Student: The target is a bacterial GIY-YIG nuclease family protein, with this sequence: MHYEQISSLEEFLSQVEKRLLDPEQRVSVSFPATATAPWDADALAHANTSILKSVSGSANVYAIFTGECGEAERSLRYFGKTTRKLARQRIRNHLFRKSEQTGSKLAEVLAHTTGGGTVEIAWIEVHPESLRNYLEEELIIRHPEADWNRENGRKTNTSSEALGLALEDTAT

The starting design is a 63-residue minibinder: HRFSPEQKRRLRALLARDKSLEARYKRLERETDRTHSPEVEDEMMRVNAEIDEVWAEIREVAA

Modelled complex:
């Protein structure tokens, strides 16, 4: 079966792409030294309360960008999806909190910000909600330069693994 | 060694609980991708809050 109105769907995809990649839609994520040395996910979420409030109930497709220290250019790294209801916790967890089970981007974010780089995020609200699945998939296909979408097997478990190792030395 | 025997037992229990909650969260996330169910979303919010509480307690015990 072939969808006869596919050109209208492809036009919508291109409109979403244009909005997500628009430099004016990007918002800088804050990584204050008091929250990164040591890394404190709750402090990072608090420092970014305005972003987390803005995505809550609103965002269902988003993009992550990075920049080098002192440079204006930004590199597209990642496309993600969520439901609007879960957007706050999904974006918080992806950026600030390690999870083995959720495909968190913390390892990539941590490596980049330790080098003095920047992280920016853009998002959009699309309807119906189920279109987020199609849009994310097609955006990833269109953008092979979004290399964090291909690095899902690179997870860090630093807090959980470090604590687990510390507890092993005392088991007798 | 930084932890008492009681702290070690508690931290091991909390880490085991975190692992269980994280696995439950991932199963619910795969379900949300398929169905977009409000009930599944509500459960994911509850599980996420419980994970946050577990890590708050881990930090308290390990302080």

Where do they meet?

Tutor: Every structure and outcome here is a computational prediction, not a measurement. The binder's two helices lie against a largely polar, basic target surface that includes Lys85, Arg90, Arg92, Arg97 and Arg132, with hydrophobic Leu86 among them. The binder's N-terminal portion covers a separate patch around the target's Leu163 and Leu167.

Student: What does H36N do to the binder? Its loop residue His36 packs against the target's Glu129 and hydrogen-bonds to it.

Tutor: Predicted binding is essentially unchanged. Asn36 hydrogen-bonds to the target's Arg132 instead, so one polar contact may simply replace another. The starting sequence remains the working design.

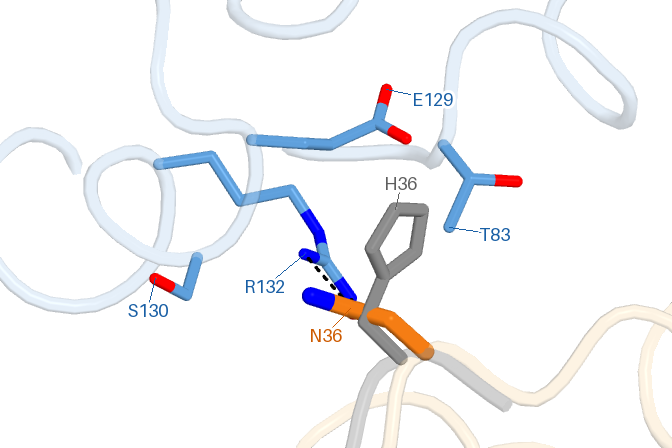
H36N near the target's Glu129 and Arg132, with the old side chain gray, the new one orange and target residues blue. Each close-up shows one of several predicted models, with close polar atoms joined by dashes; the text goes by what most predictions agree on, which may be fewer bonds.

Student: And R12L+M45Y? Arg12, in the first helix, hydrogen-bonds to the target's Thr170 and Leu167 backbone. Met45, in the second, rests on the target's Lys85 and Leu86.

Tutor: The pair is predicted to impair binding, and no reliable pose emerges. Leucine cannot make arginine's side-chain hydrogen bonds, and tyrosine may fit poorly where flexible methionine did, but either could be responsible.

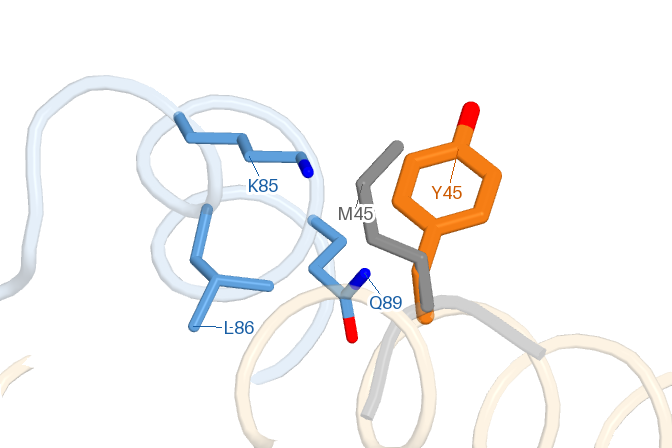
M45Y beside the target's Lys85, Leu86 and Gln89.

Student: What about K8F? Lys8, in the first helix, lies against the target's Leu167 and Thr170, hydrogen-bonding to the latter.

Tutor: It makes little difference to predicted binding and is not kept. Phe8 touches both residues without the hydrogen bond, while the binder's Phe3 and Leu11 lose contact with the target's Leu163. The ring seems to offer no net advantage.

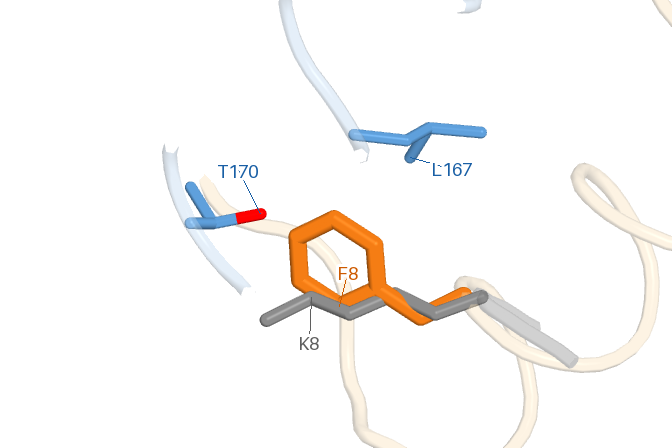
K8F with the target's Leu167 and Thr170.

Student: Next is T32V+H36N. Thr32, late in the first helix, hydrogen-bonds through its backbone to the target's Arg132, and His36 contacts the target's Glu129.

Tutor: This variant is predicted to improve binding greatly and becomes the working design. Val32 keeps the backbone bond, and Asn36 also bonds to the target's Arg132. Since H36N alone was neutral, valine appears to matter, by itself or together with asparagine. Swapping a hydroxyl for a methyl might improve local packing, though the contacts don't explain the gain.

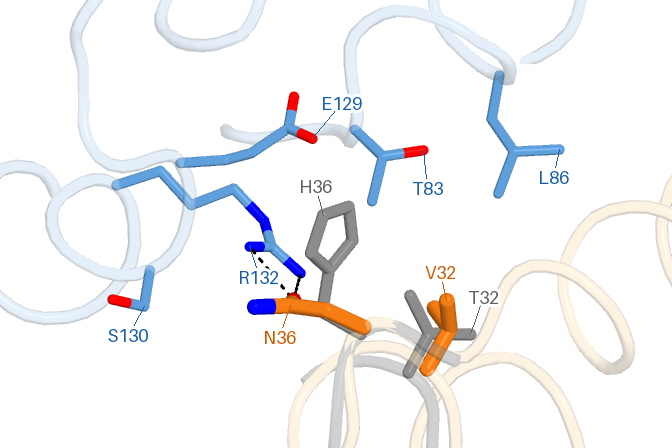
T32V+H36N with the target's Leu86, Glu129 and Arg132.

Student: How does L11V+E41V fare? Leu11, in the first helix, touches the target's Leu167. Glu41, in the second, hydrogen-bonds to the target's Thr83 and lies along Lys85 and Leu86, though it is also near the like-charged Glu129.

Tutor: Binding is predicted to be strongly impaired. Val11 touches the target's Leu163 and Leu167, while Val41 keeps Lys85 and Leu86 but loses Thr83. That missing hydrogen bond is a plausible cause, though the pair doesn't isolate it.

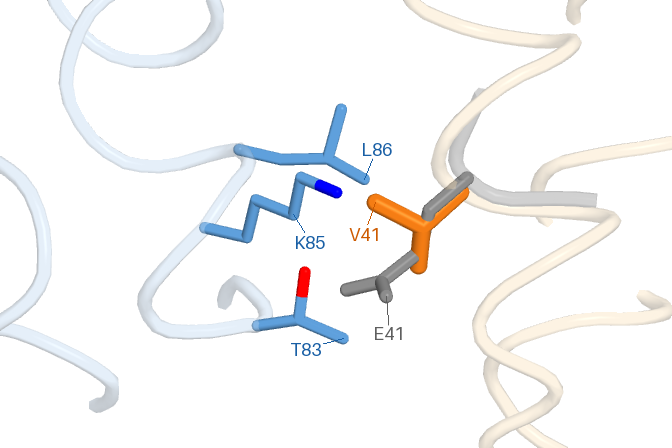
E41V beside the target's Thr83, Lys85 and Leu86.

Student: What happens with V32D+R59E? Val32 has its backbone bond to the target's Arg132, and Arg59, near the end of the second helix, has no consistent partner in the working design.

Tutor: The prediction is that they impair binding severely, leaving no dependable pose. A charge may be unwelcome where valine served well, but the reversal at position 59 could also contribute.

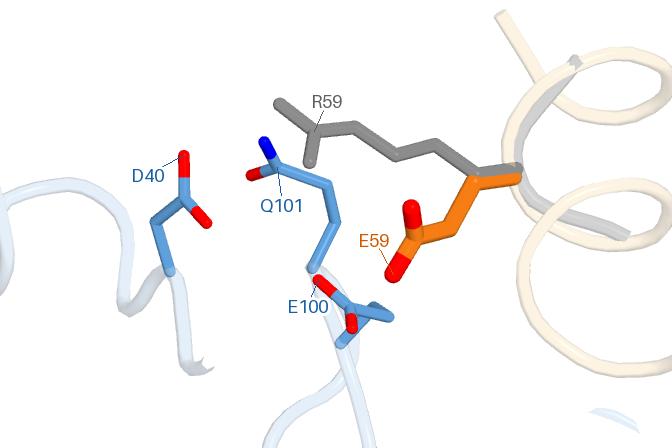
R59E near the target's Asp40, Glu100 and Gln101, with the variant superimposed on the working design's pose.

Student: And E22K? Glu22, in the first helix, initially contacted the target's Ser99 and Gln101, but has no stable contact in the working design.

Tutor: It is predicted to impair binding sharply, and the binder cannot be placed with confidence. The working design's contacts don't account for this. Perhaps an added positive charge suits this basic surface poorly.

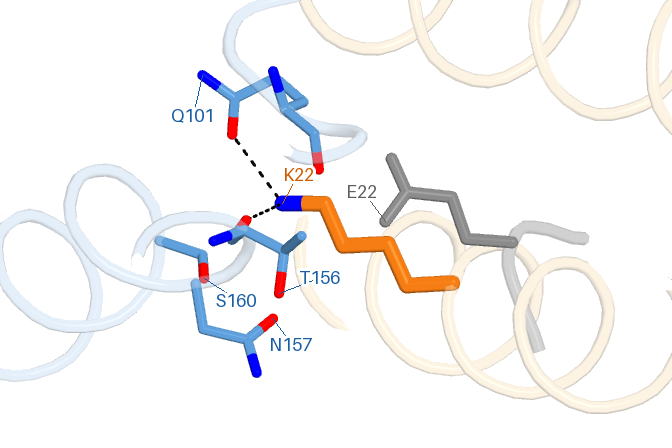
E22K with the target's Gln101, Thr156, Asn157 and Ser160.

Student: E41D+D52E keeps both charges. Glu41 bonds to the target's Thr83, and Asp52, further along the second helix, forms a salt bridge with the target's Arg92. What results?

Tutor: The exchange is predicted to impair binding greatly, and the binder adopts a different pose. Asp41 now meets the target's Leu86, Gln89 and Arg90, while Glu52 only grazes the target's Lys105 and Arg150. Side-chain length apparently matters at one or both positions, even with charge conserved.

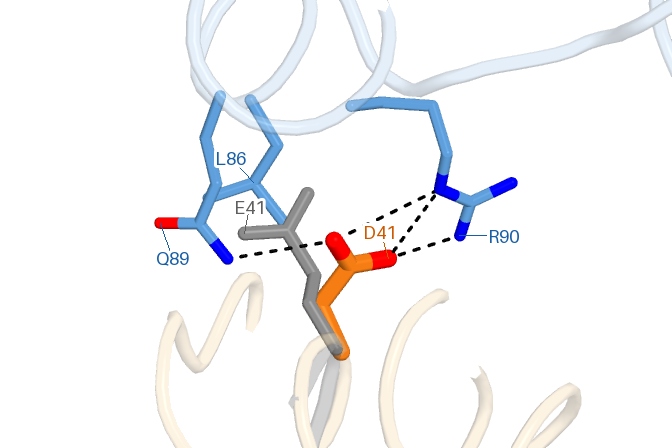
E41D with the target's Leu86, Gln89 and Arg90, with the previous binder superimposed on the new pose.

Student: What of E29K+E41L? Glu29, in the first helix, forms a salt bridge with the target's Arg90, and Glu41 contacts the target's Thr83, Lys85 and Leu86.

Tutor: Together they are predicted to impair binding heavily, with no trustworthy pose. Lysine would put a positive charge by the target's Arg90, and leucine cannot hydrogen-bond to Thr83. Either might be enough.

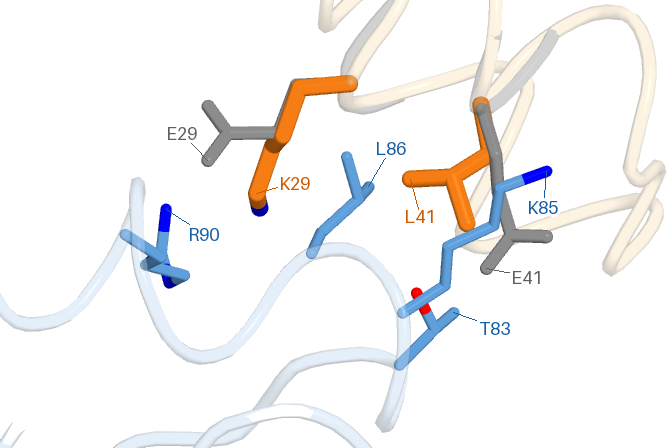
E29K+E41L near the target's Thr83, Lys85, Leu86 and Arg90, with the variant overlaid on the working design's pose.

Student: How about E41T alone, replacing the glutamate that bonds to the target's Thr83 with a small polar residue?

Tutor: Even by itself, it is predicted to impair binding greatly. Thr41 still lies against the target's Lys85 and Leu86 but loses Thr83. This isolates position 41, and suggests it needs both glutamate's reach and its carboxylate. Valine, aspartate, leucine and threonine each lack at least one.

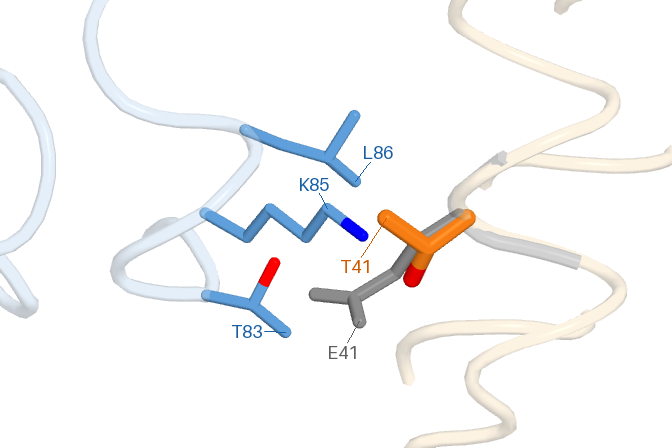
E41T beside the target's Thr83, Lys85 and Leu86.

Student: Then comes N36D+P38F. Asn36 hydrogen-bonds to the target's Arg132, and Pro38, at the start of the second helix, just brushes the target's Lys85.

Tutor: This combination is predicted to impair binding drastically, and no credible pose remains. Aspartate might be repelled by the target's Glu129, or replacing proline with a bulky ring might disturb the turn between the helices. The two effects cannot be separated.

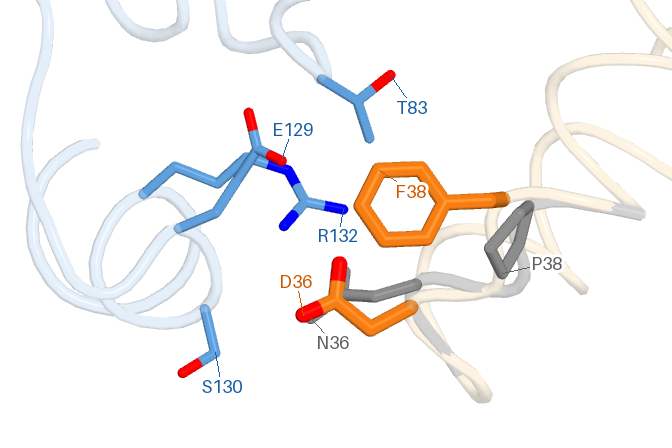
N36D+P38F near the target's Thr83, Glu129 and Arg132, with the variant overlaid on the working design's pose.

Student: What does D33Y do? Asp33, at the end of the first helix, forms salt bridges with the target's Lys81 and Arg132, and its backbone bonds to the target's Asn133.

Tutor: It is predicted to impair binding severely, leaving the pose uncertain. A compact carboxylate suits a spot between two positive groups, whereas tyrosine cannot form those salt bridges and may crowd them.

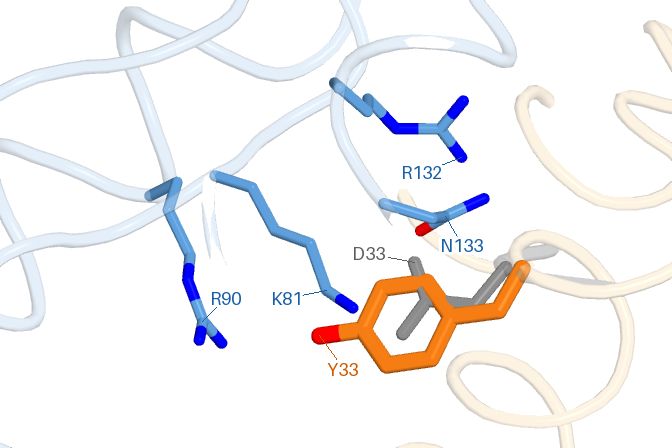
D33Y among the target's Lys81, Arg90, Arg132 and Asn133.

Student: And K8Q? Lys8 rests on the target's Leu167 and Thr170, bonding to the threonine's side chain and backbone.

Tutor: Predicted binding holds about level, so the working design stays. Gln8 keeps the packing and the side-chain hydrogen bond. Since phenylalanine was also tolerated, a positive charge seems unnecessary here.

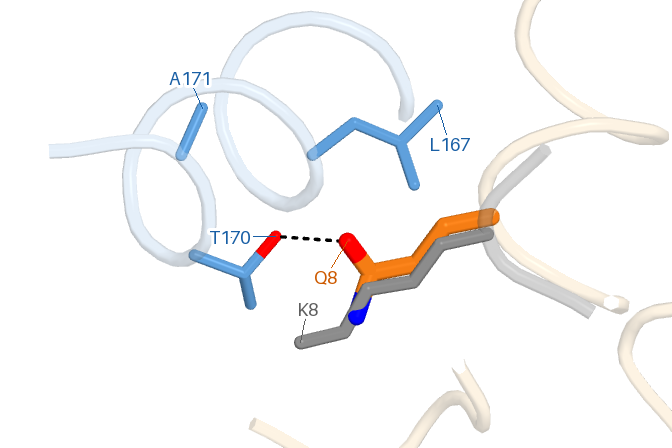
K8Q with the target's Leu167, Thr170 and Ala171.

Student: What about R59D? Arg59 still has no regular partner on the target.

Tutor: This substitution is predicted to improve binding and joins the working design. Asp59 forms a salt bridge with the target's Lys98, and the backbone of the binder's Asn48 gains a hydrogen bond to the target's Arg97. An acid probably complements that basic loop better than arginine does. Glutamate here appeared only alongside V32D, so its own effect remains unknown.

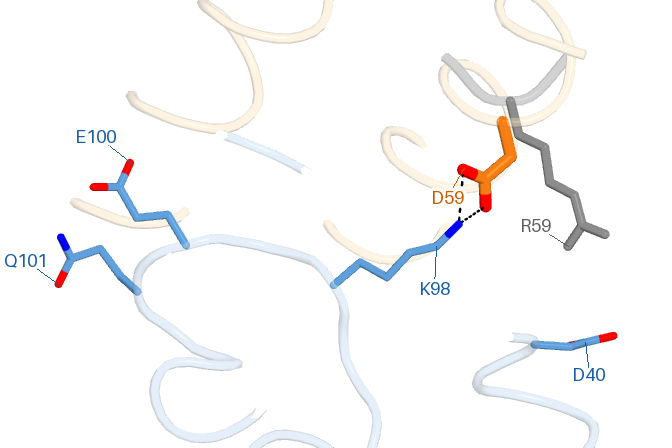
R59D near the target's Asp40, Lys98, Glu100 and Gln101.

Student: How does E57Q compare? Glu57 is nearby in the second helix, without a lasting target contact.

Tutor: Binding is predicted to stay much the same, and the substitution is not adopted. Gln57 finds no partner either, probably because it lies away from the interface.

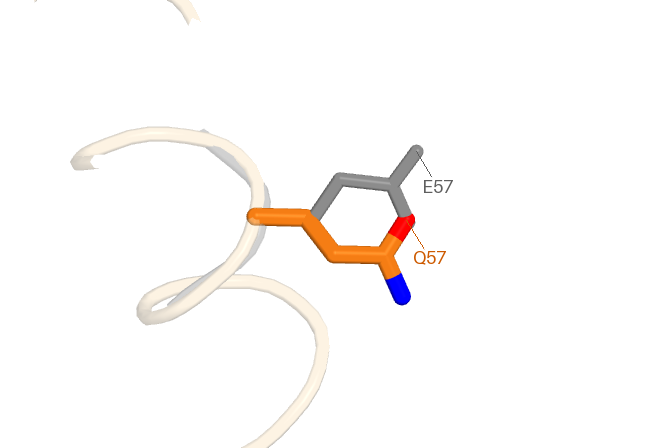
E57Q, with no target residue close enough to be drawn.

Student: And L11A? Leu11 now packs against both Leu163 and Leu167 of the target.

Tutor: No appreciable change in binding is predicted, and leucine stays. Ala11 touches only the target's Leu167, so a large side chain seems dispensable here. That also points toward E41V as the main problem in L11V+E41V.

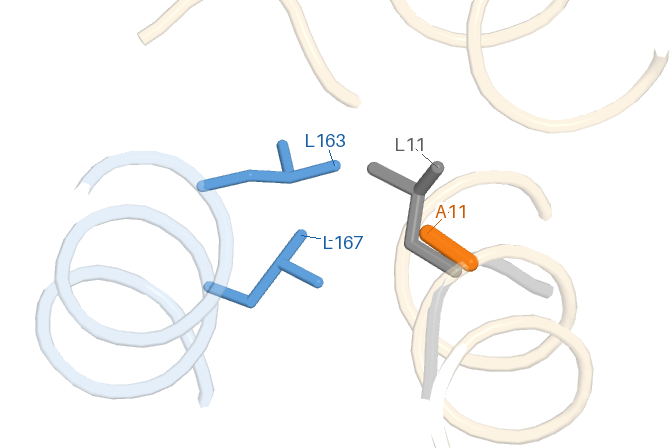
L11A beside the target's Leu163 and Leu167.

Student: What happens with F3L+M45R? Phe3, in the N-terminal loop, covers the target's Leu163 and Leu167, and Met45 lies on the target's Lys85 and Leu86.

Tutor: The variant is predicted to impair binding and is dropped. Leu3 makes no sustained contact, while Arg45 loses the target's Leu86 and brings a positive charge next to Lys85. Lost hydrophobic packing and repulsion could both contribute.

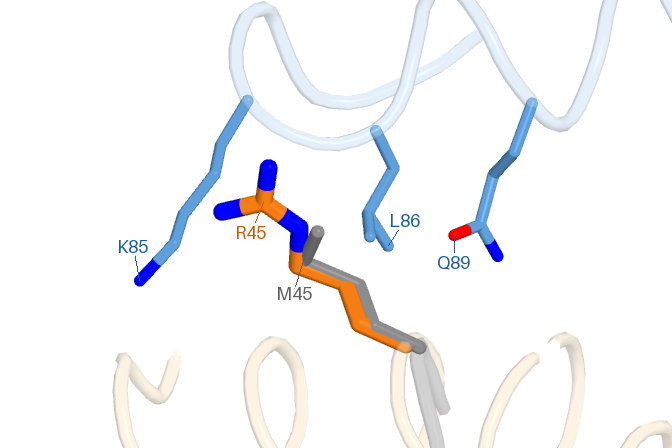
M45R with the target's Lys85, Leu86 and Gln89.

Student: Which design is best overall?

Tutor: The one carrying T32V+H36N+R59D, which is predicted to bind far better than the start and has a confidently modelled interface. Its sequence is: HRFSPEQKRRLRALLARDKSLEARYKRLEREVDRTNSPEVEDEMMRVNAEIDEVWAEIDEVAA

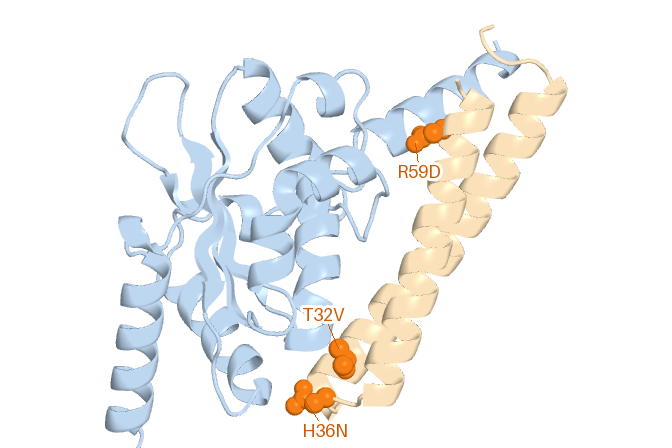
The final complex, with the target pale blue, the binder pale orange and the side chains that differ from the start as orange spheres.

Student: So what does this target want from a binder?

Tutor: The predictions favor well-placed acids. Single substitutions give the clearest support: Asp33 between the target's Lys81 and Arg132, Glu41 reaching the target's Thr83, and Asp59 beside the target's Lys98. Glu22 matters too, and in the final model it hydrogen-bonds along the target's loop from Ser99 to Thr102. The binder's Glu29 and Asp52 pair with target arginines, though they were changed only in combinations.

The predictions also favor Val32 together with Asn36 near the target's Arg132 and, less certainly, hydrophobic cover from Met45 on the target's Leu86 and Phe3 on its Leu163 and Leu167. Binder positions 8, 11 and 57 tolerate the single substitutions tried. The things to avoid are shortening Glu41, replacing Asp33 with a bulky neutral residue, and adding positive charge facing this already basic surface.